The target is a DUF4440 domain-containing protein from Mucilaginibacter: MTMPRLFLRIFFSVMFALAGSFSAKAQSAVFRPKDAALFKTIAHMDSVMFDAFNNRNLDVMKGLFTADVEFYNDGKGLTGYDGTMAGFKGIFENKQAADLRRDLLPESLEVYPMPGFGAIEMGTHRFTHTENGKPVIGVMKFIHVWQLKNGQWKVSRVVSVGH

The starting design is a helical minibinder of 88 residues: MTEKEKKVLEAAKQLGEDLDKLKAQVERMEKIEGLSEEAKSVTRIAKLVYQVRAKAFERGEVDLDPSLAAINAMLGLIKSLEEQEAKQ

Predicted starting complex, target first:
């Protein structure tokens, strides 16, 4: 069970160096979408994906990515579709990662149309899990590039980084 | 020329300039030897954003505000990443 544990440890160690969360009281530039319907749609798709992650539903995860997805995060580097699904399967089967959870910071969500293609989703999300009885929190910025094909939204590009 | 037409022309000019900046930034990142895999991945996303928005701009895409917002968000992100790469 070394790859999922190593993935989780590398994944979180980058974020502790930054330890920072934005101060909610200092200045918050609230994103105000011009396309409220697109914003609601992409926010919903984000919740579908990470409800599947949080509930270990690999079948739903498999349907949410394009065959040519490029998935990057700090812990694993770049993977394609098969490597990405293998990574999720490894996490989902790892008893030491059973409480690993992703939560979107909802005030961070930004959605931009990509006419003729889909949409860009940008934001900040938090990964939490327990190590040695103590909570471990990683806060990461992410980009999801959503592609709309044949009436279905699927992710074609992912970046998740601890900055 | 009406004030409305002036605003559209100014927004289109600004979009063209921001697209040029994004293109230049992507090209600069692509030339860096030993670029981290994180930086390569972000650069490929920025290139996709540029290509889609440039094609829409050439077609006369009329919703200029979302185009500017998307370009500016990507410019900010990739600039921050470029600065992090320079410190390594």
């Amino acid at each position: 069970m070394t790859m999922p544990r190593l993935f989780l440890r590398i994944f979180f160690s980058v974020m502790f160096a930054l330890a920072g969360s934005f101060s909610a009281k200092a200045q918050s530039a609230v994103f105000r979408p011009k396309d409220a319907a697109l914003f609601k749609t992409i926010a919903h798709m984000d919740s579908v994906m990470f409800d599947a992650f949080n509930n270990r539903n690999l079948d739903v995860m498999k349907g949410l990515f394009t065959a040519d997805v490029e998935f990057y995060n700090d812990g694993k580097g770049l993977t394609g579709y098969d490597g990405t699904m293998a990574g999720f399967k490894g996490i989902f089967e790892n008893k030491q990662a059973a409480d690993l959870r992703r939560d979107l910071l909802p005030e961070s969500l930004e959605v931009y149309p990509m006419p003729g293609f889909g949409a860009i989703e940008m934001g900040t999300h938090r990964f939490t899990h327990t190590e040695n009885g103590k909570p471990v929190i990683g806060v990461m910025k992410f980009i999801h590039v959503w592609q709309l094909k044949n009436g279905q939204w699927k992710v074609s590009r992912v970046v998740s980084v601890g900055h | 020329m009406t004030e409305k037409e002036k605003k559209v022309l100014e927004a289109a000019k600004q979009l063209g300039e921001d697209l040029d900046k994004l293109k230049a930034q992507v090209e600069r990142m692509e030339k860096i030897e030993g670029l981290s895999e994180e930086a390569k991945s972000v650069t490929r996303i920025a290139k996709l954003v540029y290509q889609v928005r440039a094609k829409a701009f050439e077609r006369g895409e009329v919703d200029l505000d979302p185009s500017l917002a998307a370009i500016n968000a990507m410019l900010g992100l990739i600039k921050s990443l470029e600065e992090q790469e320079a410190k390594q």

The target site lies mostly on strands, which carry aromatic residues (Y72, Y112, F117), other nonpolar residues (including M114, I120, I143, V145 and V159) and the charged E70 and R157. Loops add K34, D35 and P115.

All structures and binding effects here come from a prediction model, not from laboratory measurement. Each design makes one or more swaps in the best binder so far, the incumbent, and is compared with it.

What does V52→I, in helix 2, do to the starting design?

Prediction: Modelled binding is essentially unchanged. Isoleucine adds one carbon to a branched, nonpolar side chain, but neither version docks reliably, so there are no contacts to compare. The starting design stays.

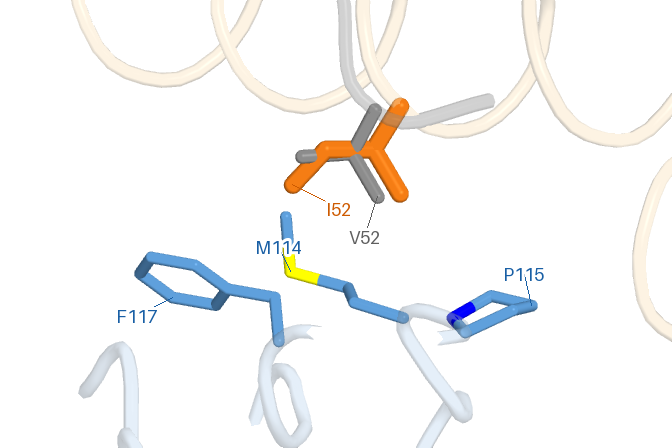
V52→I, with the old side chain gray, the new one orange, and target M114, P115 and F117 blue. Only one of the repeated predictions is pictured each time, with dashes for its possible hydrogen bonds; a bond that most other predictions lack is treated as absent in the text.

How does reversing a charge in helix 2 with R44→E fare?

Prediction: This design is predicted to bind worse, so R44 stays. Neither version has a dependable placement to explain why, though repulsion from target E70 is one possibility.

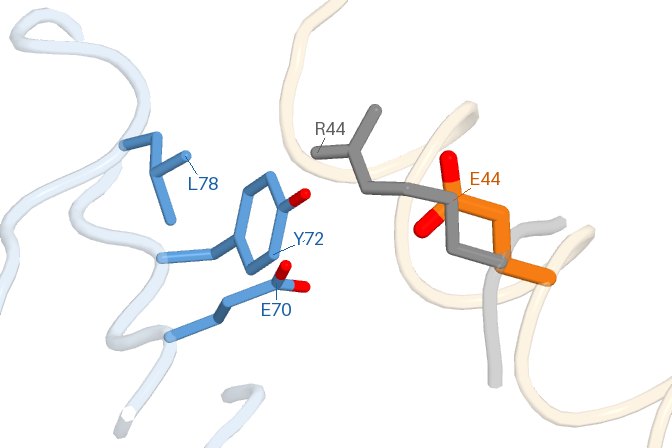
R44→E with target E70, Y72 and L78.

What follows from Q84→Y, in helix 3?

Prediction: Computed binding is greatly improved, and this design becomes the incumbent. The previously unsettled binder now takes a defined position, with Y84 against target H163. Contact between the rings may help settle it, though that need not make tyrosine the only suitable residue.

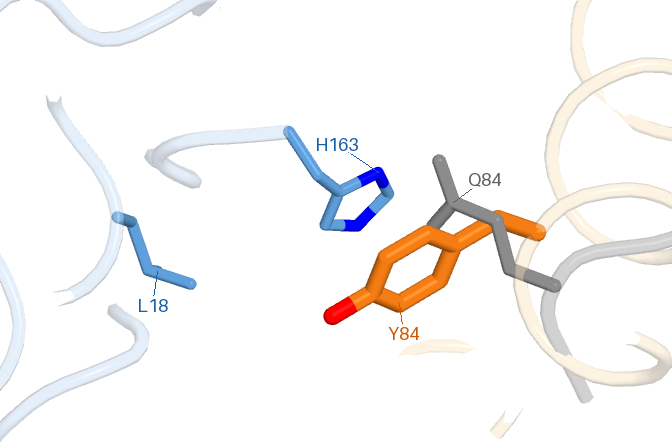
Q84→Y with target L18 and H163.

What happens when L48→V in helix 2 is paired with L77→T in helix 3?

Prediction: The pair is predicted to bind far worse and is dropped. In the incumbent, L48 rests on target F117 and L77 on target I143; the variant has no reliable placement. Shortening both side chains and making one polar plausibly weakens nonpolar packing, but their effects cannot be separated.

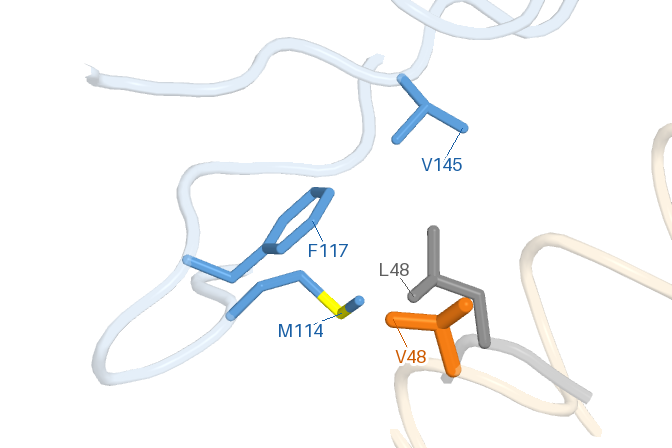
L48→V, overlaid on the earlier pose, with target M114, F117 and V145.

How does E38→F, in helix 2, affect binding?

Prediction: Modelled binding is sharply reduced, and E38 stays. The glutamate lies against target Y72, V161 and H163 and hydrogen-bonds to H163, despite the nearby negative charge of target D74. Phenylalanine removes that repulsion, yet the binder no longer docks clearly. The lost hydrogen bond or the ring's bulk may be responsible.

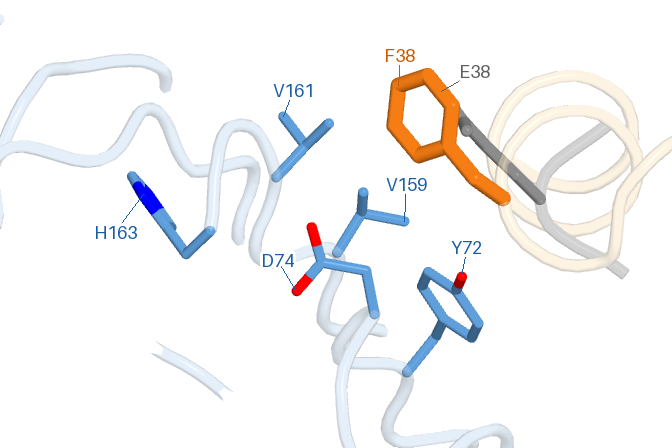
E38→F with target Y72, D74, V161 and H163.

What comes of R53→A, in helix 2?

Prediction: The design is predicted to bind much worse and is set aside. R53 hydrogen-bonds to the backbone of target P113 and leans on target P115, whereas alanine keeps no steady contact. Binder V52 also loses P115, and binder P66 loses target K34. New contacts, including a salt bridge from binder D65 to K34, do not compensate, which suggests that packing around P115 matters.

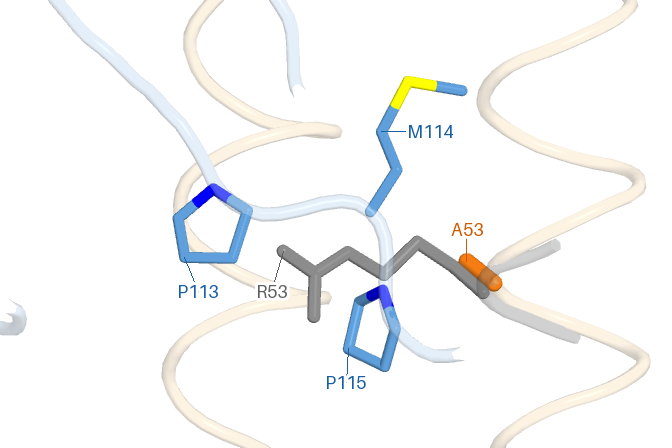
R53→A with target P113, M114 and P115.

Further along helix 2, what does R59→Q do?

Prediction: Computed binding is greatly reduced, so R59 remains. Neither residue touches the target consistently, and direct contacts do not explain the result. The binder does shift, separating its V52 from target P115 and its P66 from target K34.

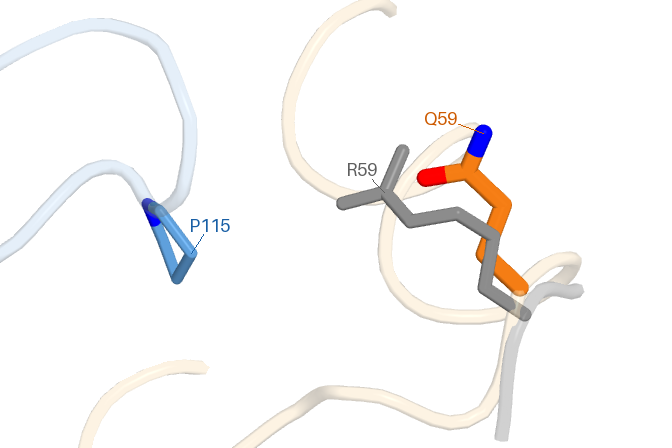
R59→Q with target P115.

How do V42→T and I45→V in helix 2 fare together with A73→N in helix 3?

Prediction: This combination is predicted to bind far worse and is discarded. In the incumbent, V42 meets target V159, I45 sits among target I143, V145 and R157, and A73 lies on target Y112. The variant docks differently: T42 only grazes target Y72, V45 moves to V159, and N73 has no lasting partner. Added polarity and lost bulk probably suit these surfaces poorly, though no single swap can be blamed.

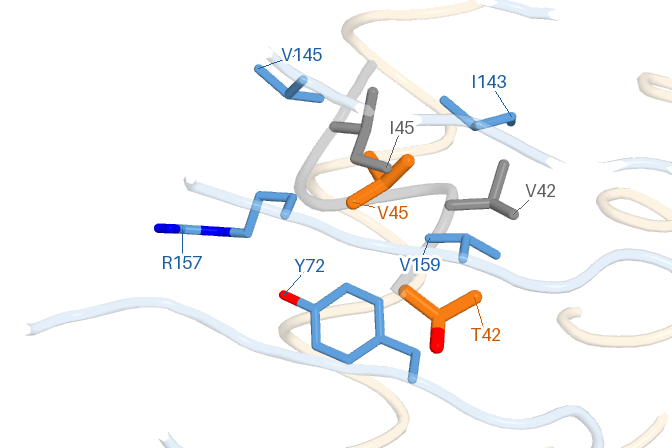
I45→V and V42→T with target Y72, I143, V145, R157 and V159.

What is the effect of R53→N, in helix 2?

Prediction: Modelled binding is improved, and N53 joins Y84 in the incumbent. Asparagine gives up the hydrogen bond to target P113 but, unlike alanine, holds on to target P115. Binder A56 also gains P115, and binder M74 gains target I120 as binder V49 loses it. Reaching P115 therefore seems more important here than carrying a positive charge.

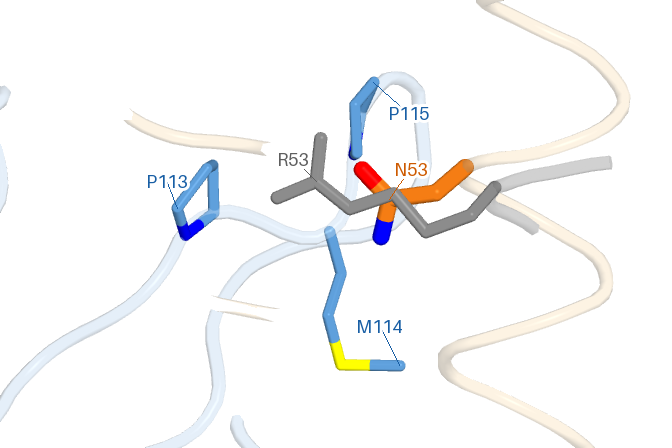
R53→N with target P113, M114 and P115.

What do the neighboring swaps A69→V and A70→F do in helix 3?

Prediction: They leave predicted binding much reduced, and both alanines stay. Each lies against target Y112, and the larger pair leaves the binder without a clear placement. The helix may sit too close to that ring to accept extra bulk at one or both positions.

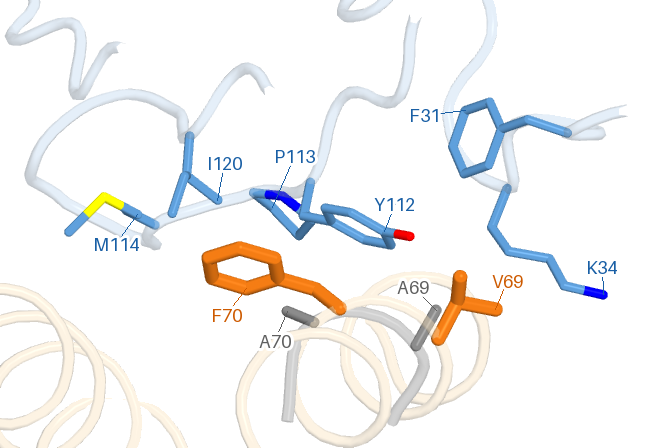
A69→V and A70→F, overlaid on the earlier pose, with target K34, Y112, P113 and I120.

How does helix 2 respond to R44→K, L48→P and V52→I?

Prediction: The design is predicted to bind far worse, and none of the swaps is kept. Beforehand, R44 forms a salt bridge with target E70, L48 covers target M114 and F117, and V52 touches both of those and target P115. Afterward, no dependable docking remains. Proline tends to break helices and is the natural suspect, but it is not tested alone.

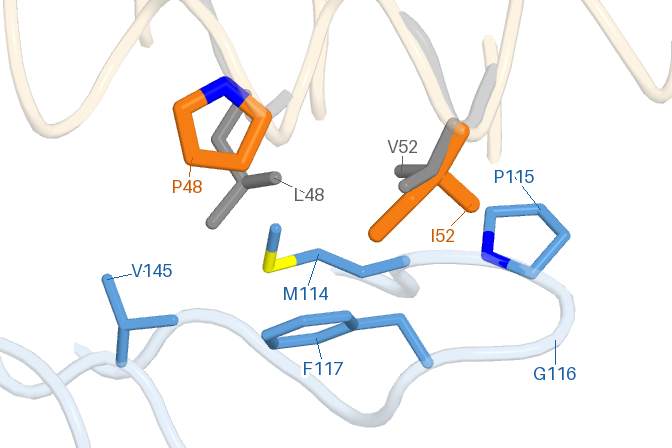
L48→P and V52→I, overlaid on the earlier pose, with target M114, P115 and F117.

What does V49→A, in helix 2, change?

Prediction: Computed binding is about the same, and the incumbent keeps V49. Valine rests on target M114, while alanine only brushes M114 and target I120. That valine contact apparently contributes little in this design.

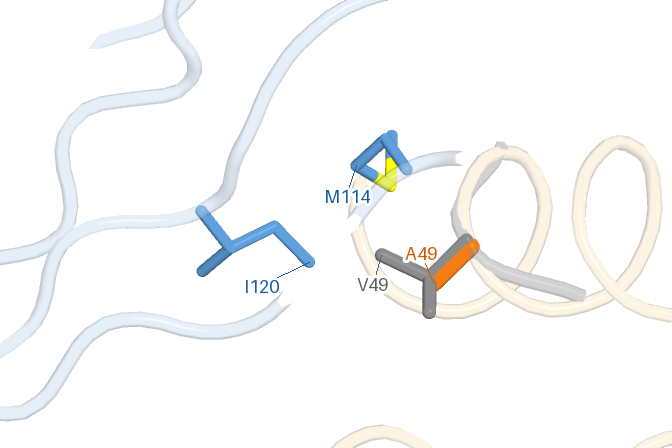
V49→A with target M114 and I120.

What results from E37→M, V42→W and I45→L, all in helix 2?

Prediction: Modelled binding is strongly reduced, so the incumbent stands. Its E37 touches target Y72, its V42 target V159, and its I45 target I143, V145 and R157. The variant cannot be placed with confidence. Tryptophan may crowd the strands, or leucine may fit them less well than isoleucine, but the effects of the three swaps are entangled.

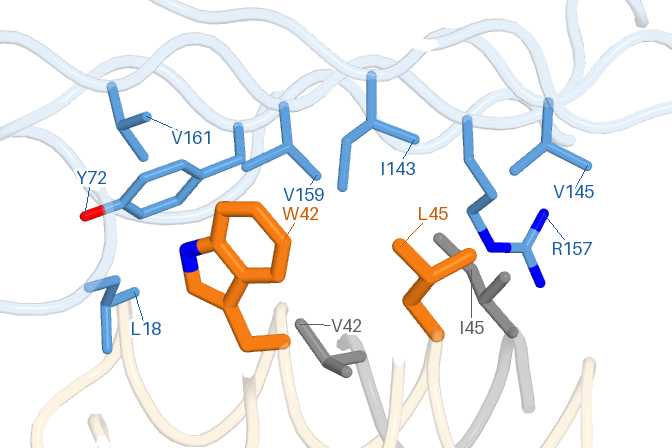
V42→W and I45→L with target Y72, I143, V145, R157 and V159.

How does E38→D, in helix 2, compare with the incumbent?

Prediction: It is predicted to bind much worse and is not kept. Aspartate has the same charge but is one carbon shorter, and reliable docking disappears. Taken with the phenylalanine result, this suggests that contact with target Y72, V161 and H163 depends on glutamate's combination of reach and a polar tip.

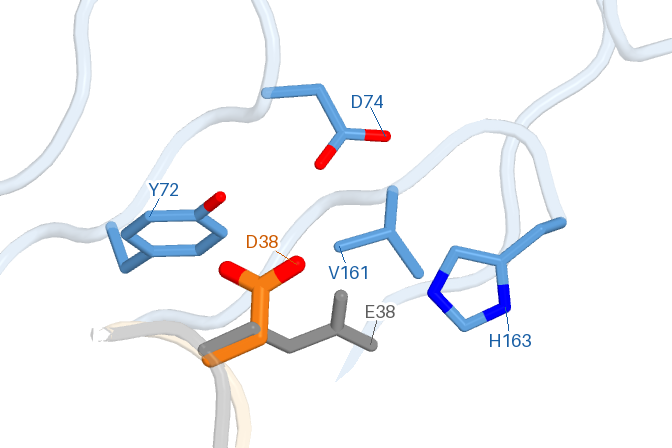
E38→D, overlaid on the earlier pose, with target Y72, D74, V161 and H163.

What happens with K6→R in helix 1 and Y84→Q in helix 3?

Prediction: Computed binding is improved, and both swaps are carried forward. Position 6 has no steady contact with either residue. The restored Q84 lies against target H163, as tyrosine does, and adds a hydrogen bond to it. That bond may help, but the starting design also has Q84, so context evidently matters and neither swap earns sole credit.

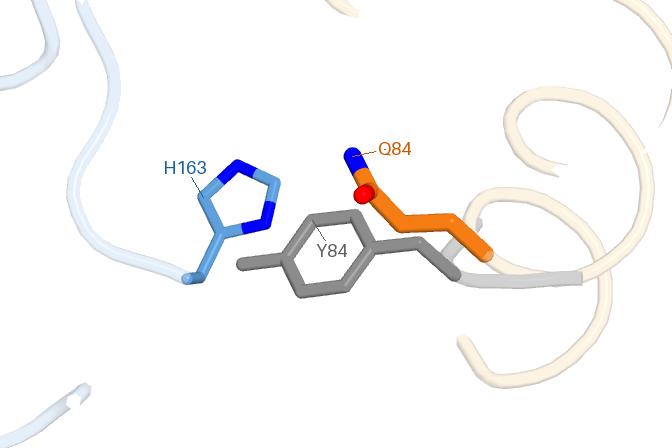
Y84→Q with target H163.

How does A46→I in helix 2 fare alongside A70→G and Q84→R in helix 3?

Prediction: This design is predicted to bind better and becomes the incumbent. Position 46 has no lasting target partner before or after, G70 only skims target Y112 where alanine packs against it, and R84 lets go of target H163. Binder V49 regains target I120, while binder L77 loosens from target I143. These mostly lighter contacts do not explain the gain, though they suggest that position 84 need not hold H163.

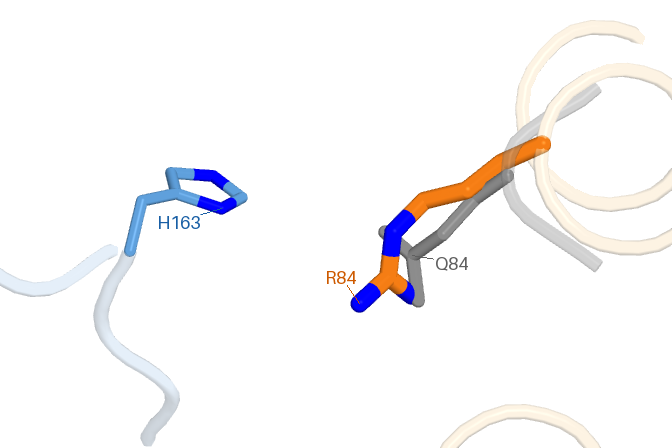
Q84→R with target H163.

What does G70→Y do in helix 3?

Prediction: Modelled binding is greatly reduced, and G70 stays. Tyrosine presses on target Y112, P113 and I120, where glycine just grazes Y112. However, the binder shifts: V49 loses target I120, N53 loses target P115, and P66 loses target D35. The ring seems to make its contacts at the expense of the wider fit.

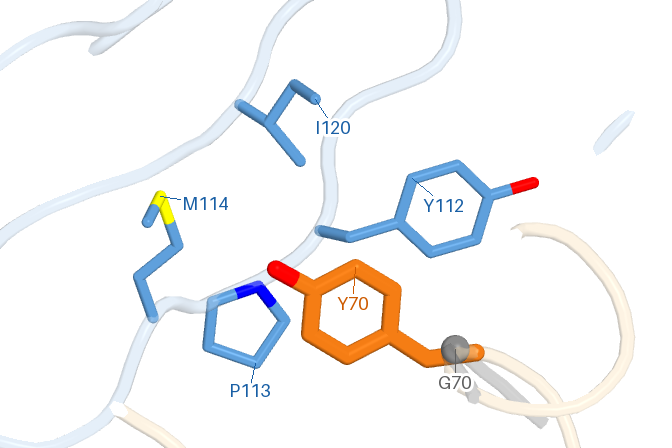
G70→Y, with the old binder overlaid on the new pose, beside target Y112, P113 and I120.

What comes of pairing V49→E in helix 2 with L77→M in helix 3?

Prediction: The pair is predicted to bind far worse and is dropped. In the incumbent, V49 sits on target M114 and I120, and L77 lightly touches target M122 and I143. The variant has no trustworthy placement. Burying a charge against nonpolar residues is a likely cost, although methionine may contribute too.

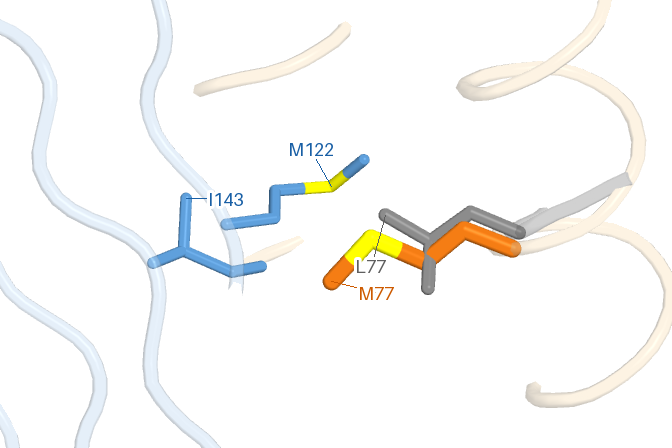
L77→M, overlaid on the earlier pose, with target M122 and I143.

The best design overall carries K6→R, A46→I, R53→N, A70→G and Q84→R. It has a confidently modelled interface and is predicted to bind far better than the start.

Its sequence is: MTEKERKVLEAAKQLGEDLDKLKAQVERMEKIEGLSEEAKSVTRIIKLVYQVNAKAFERGEVDLDPSLAGINAMLGLIKSLEEREAKQ

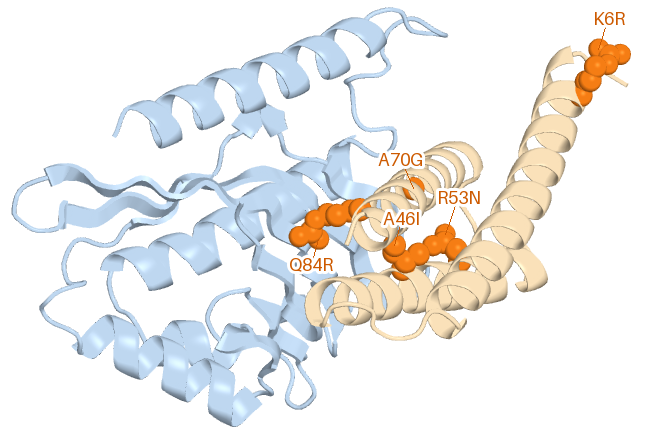
The final complex, with the target pale blue, the binder pale orange, and side chains that differ from the start as orange spheres.

The predictions favor a binder whose helix 2 lays a mostly nonpolar face across the target's strands. Medium-sized, branched side chains form its center: V42 and I45 cover the patch around target I143, V145 and V159, while L48 and V52 cover target M114 and F117. Support for these comes mainly from contacts and grouped swaps, and position 49 accepts either valine or alanine. Around that center, the favored polar residues are E38 against target Y72 and V161, R44 paired with target E70, and N53 on target P115. Arginine is also preferred to glutamine at binder position 59, for reasons the contacts leave open.

On helix 3, the predictions favor small residues at 69, 70 and 73 facing target Y112, in a design where P66 meets target K34, D35 and P113 and M74 meets target I120 and M122. They disfavor aromatic bulk at binder position 70, aspartate or phenylalanine at 38, an acid at 44 and alanine at 53. With less certainty, they also warn against proline, oversized side chains, and polar or charged groups within the nonpolar face.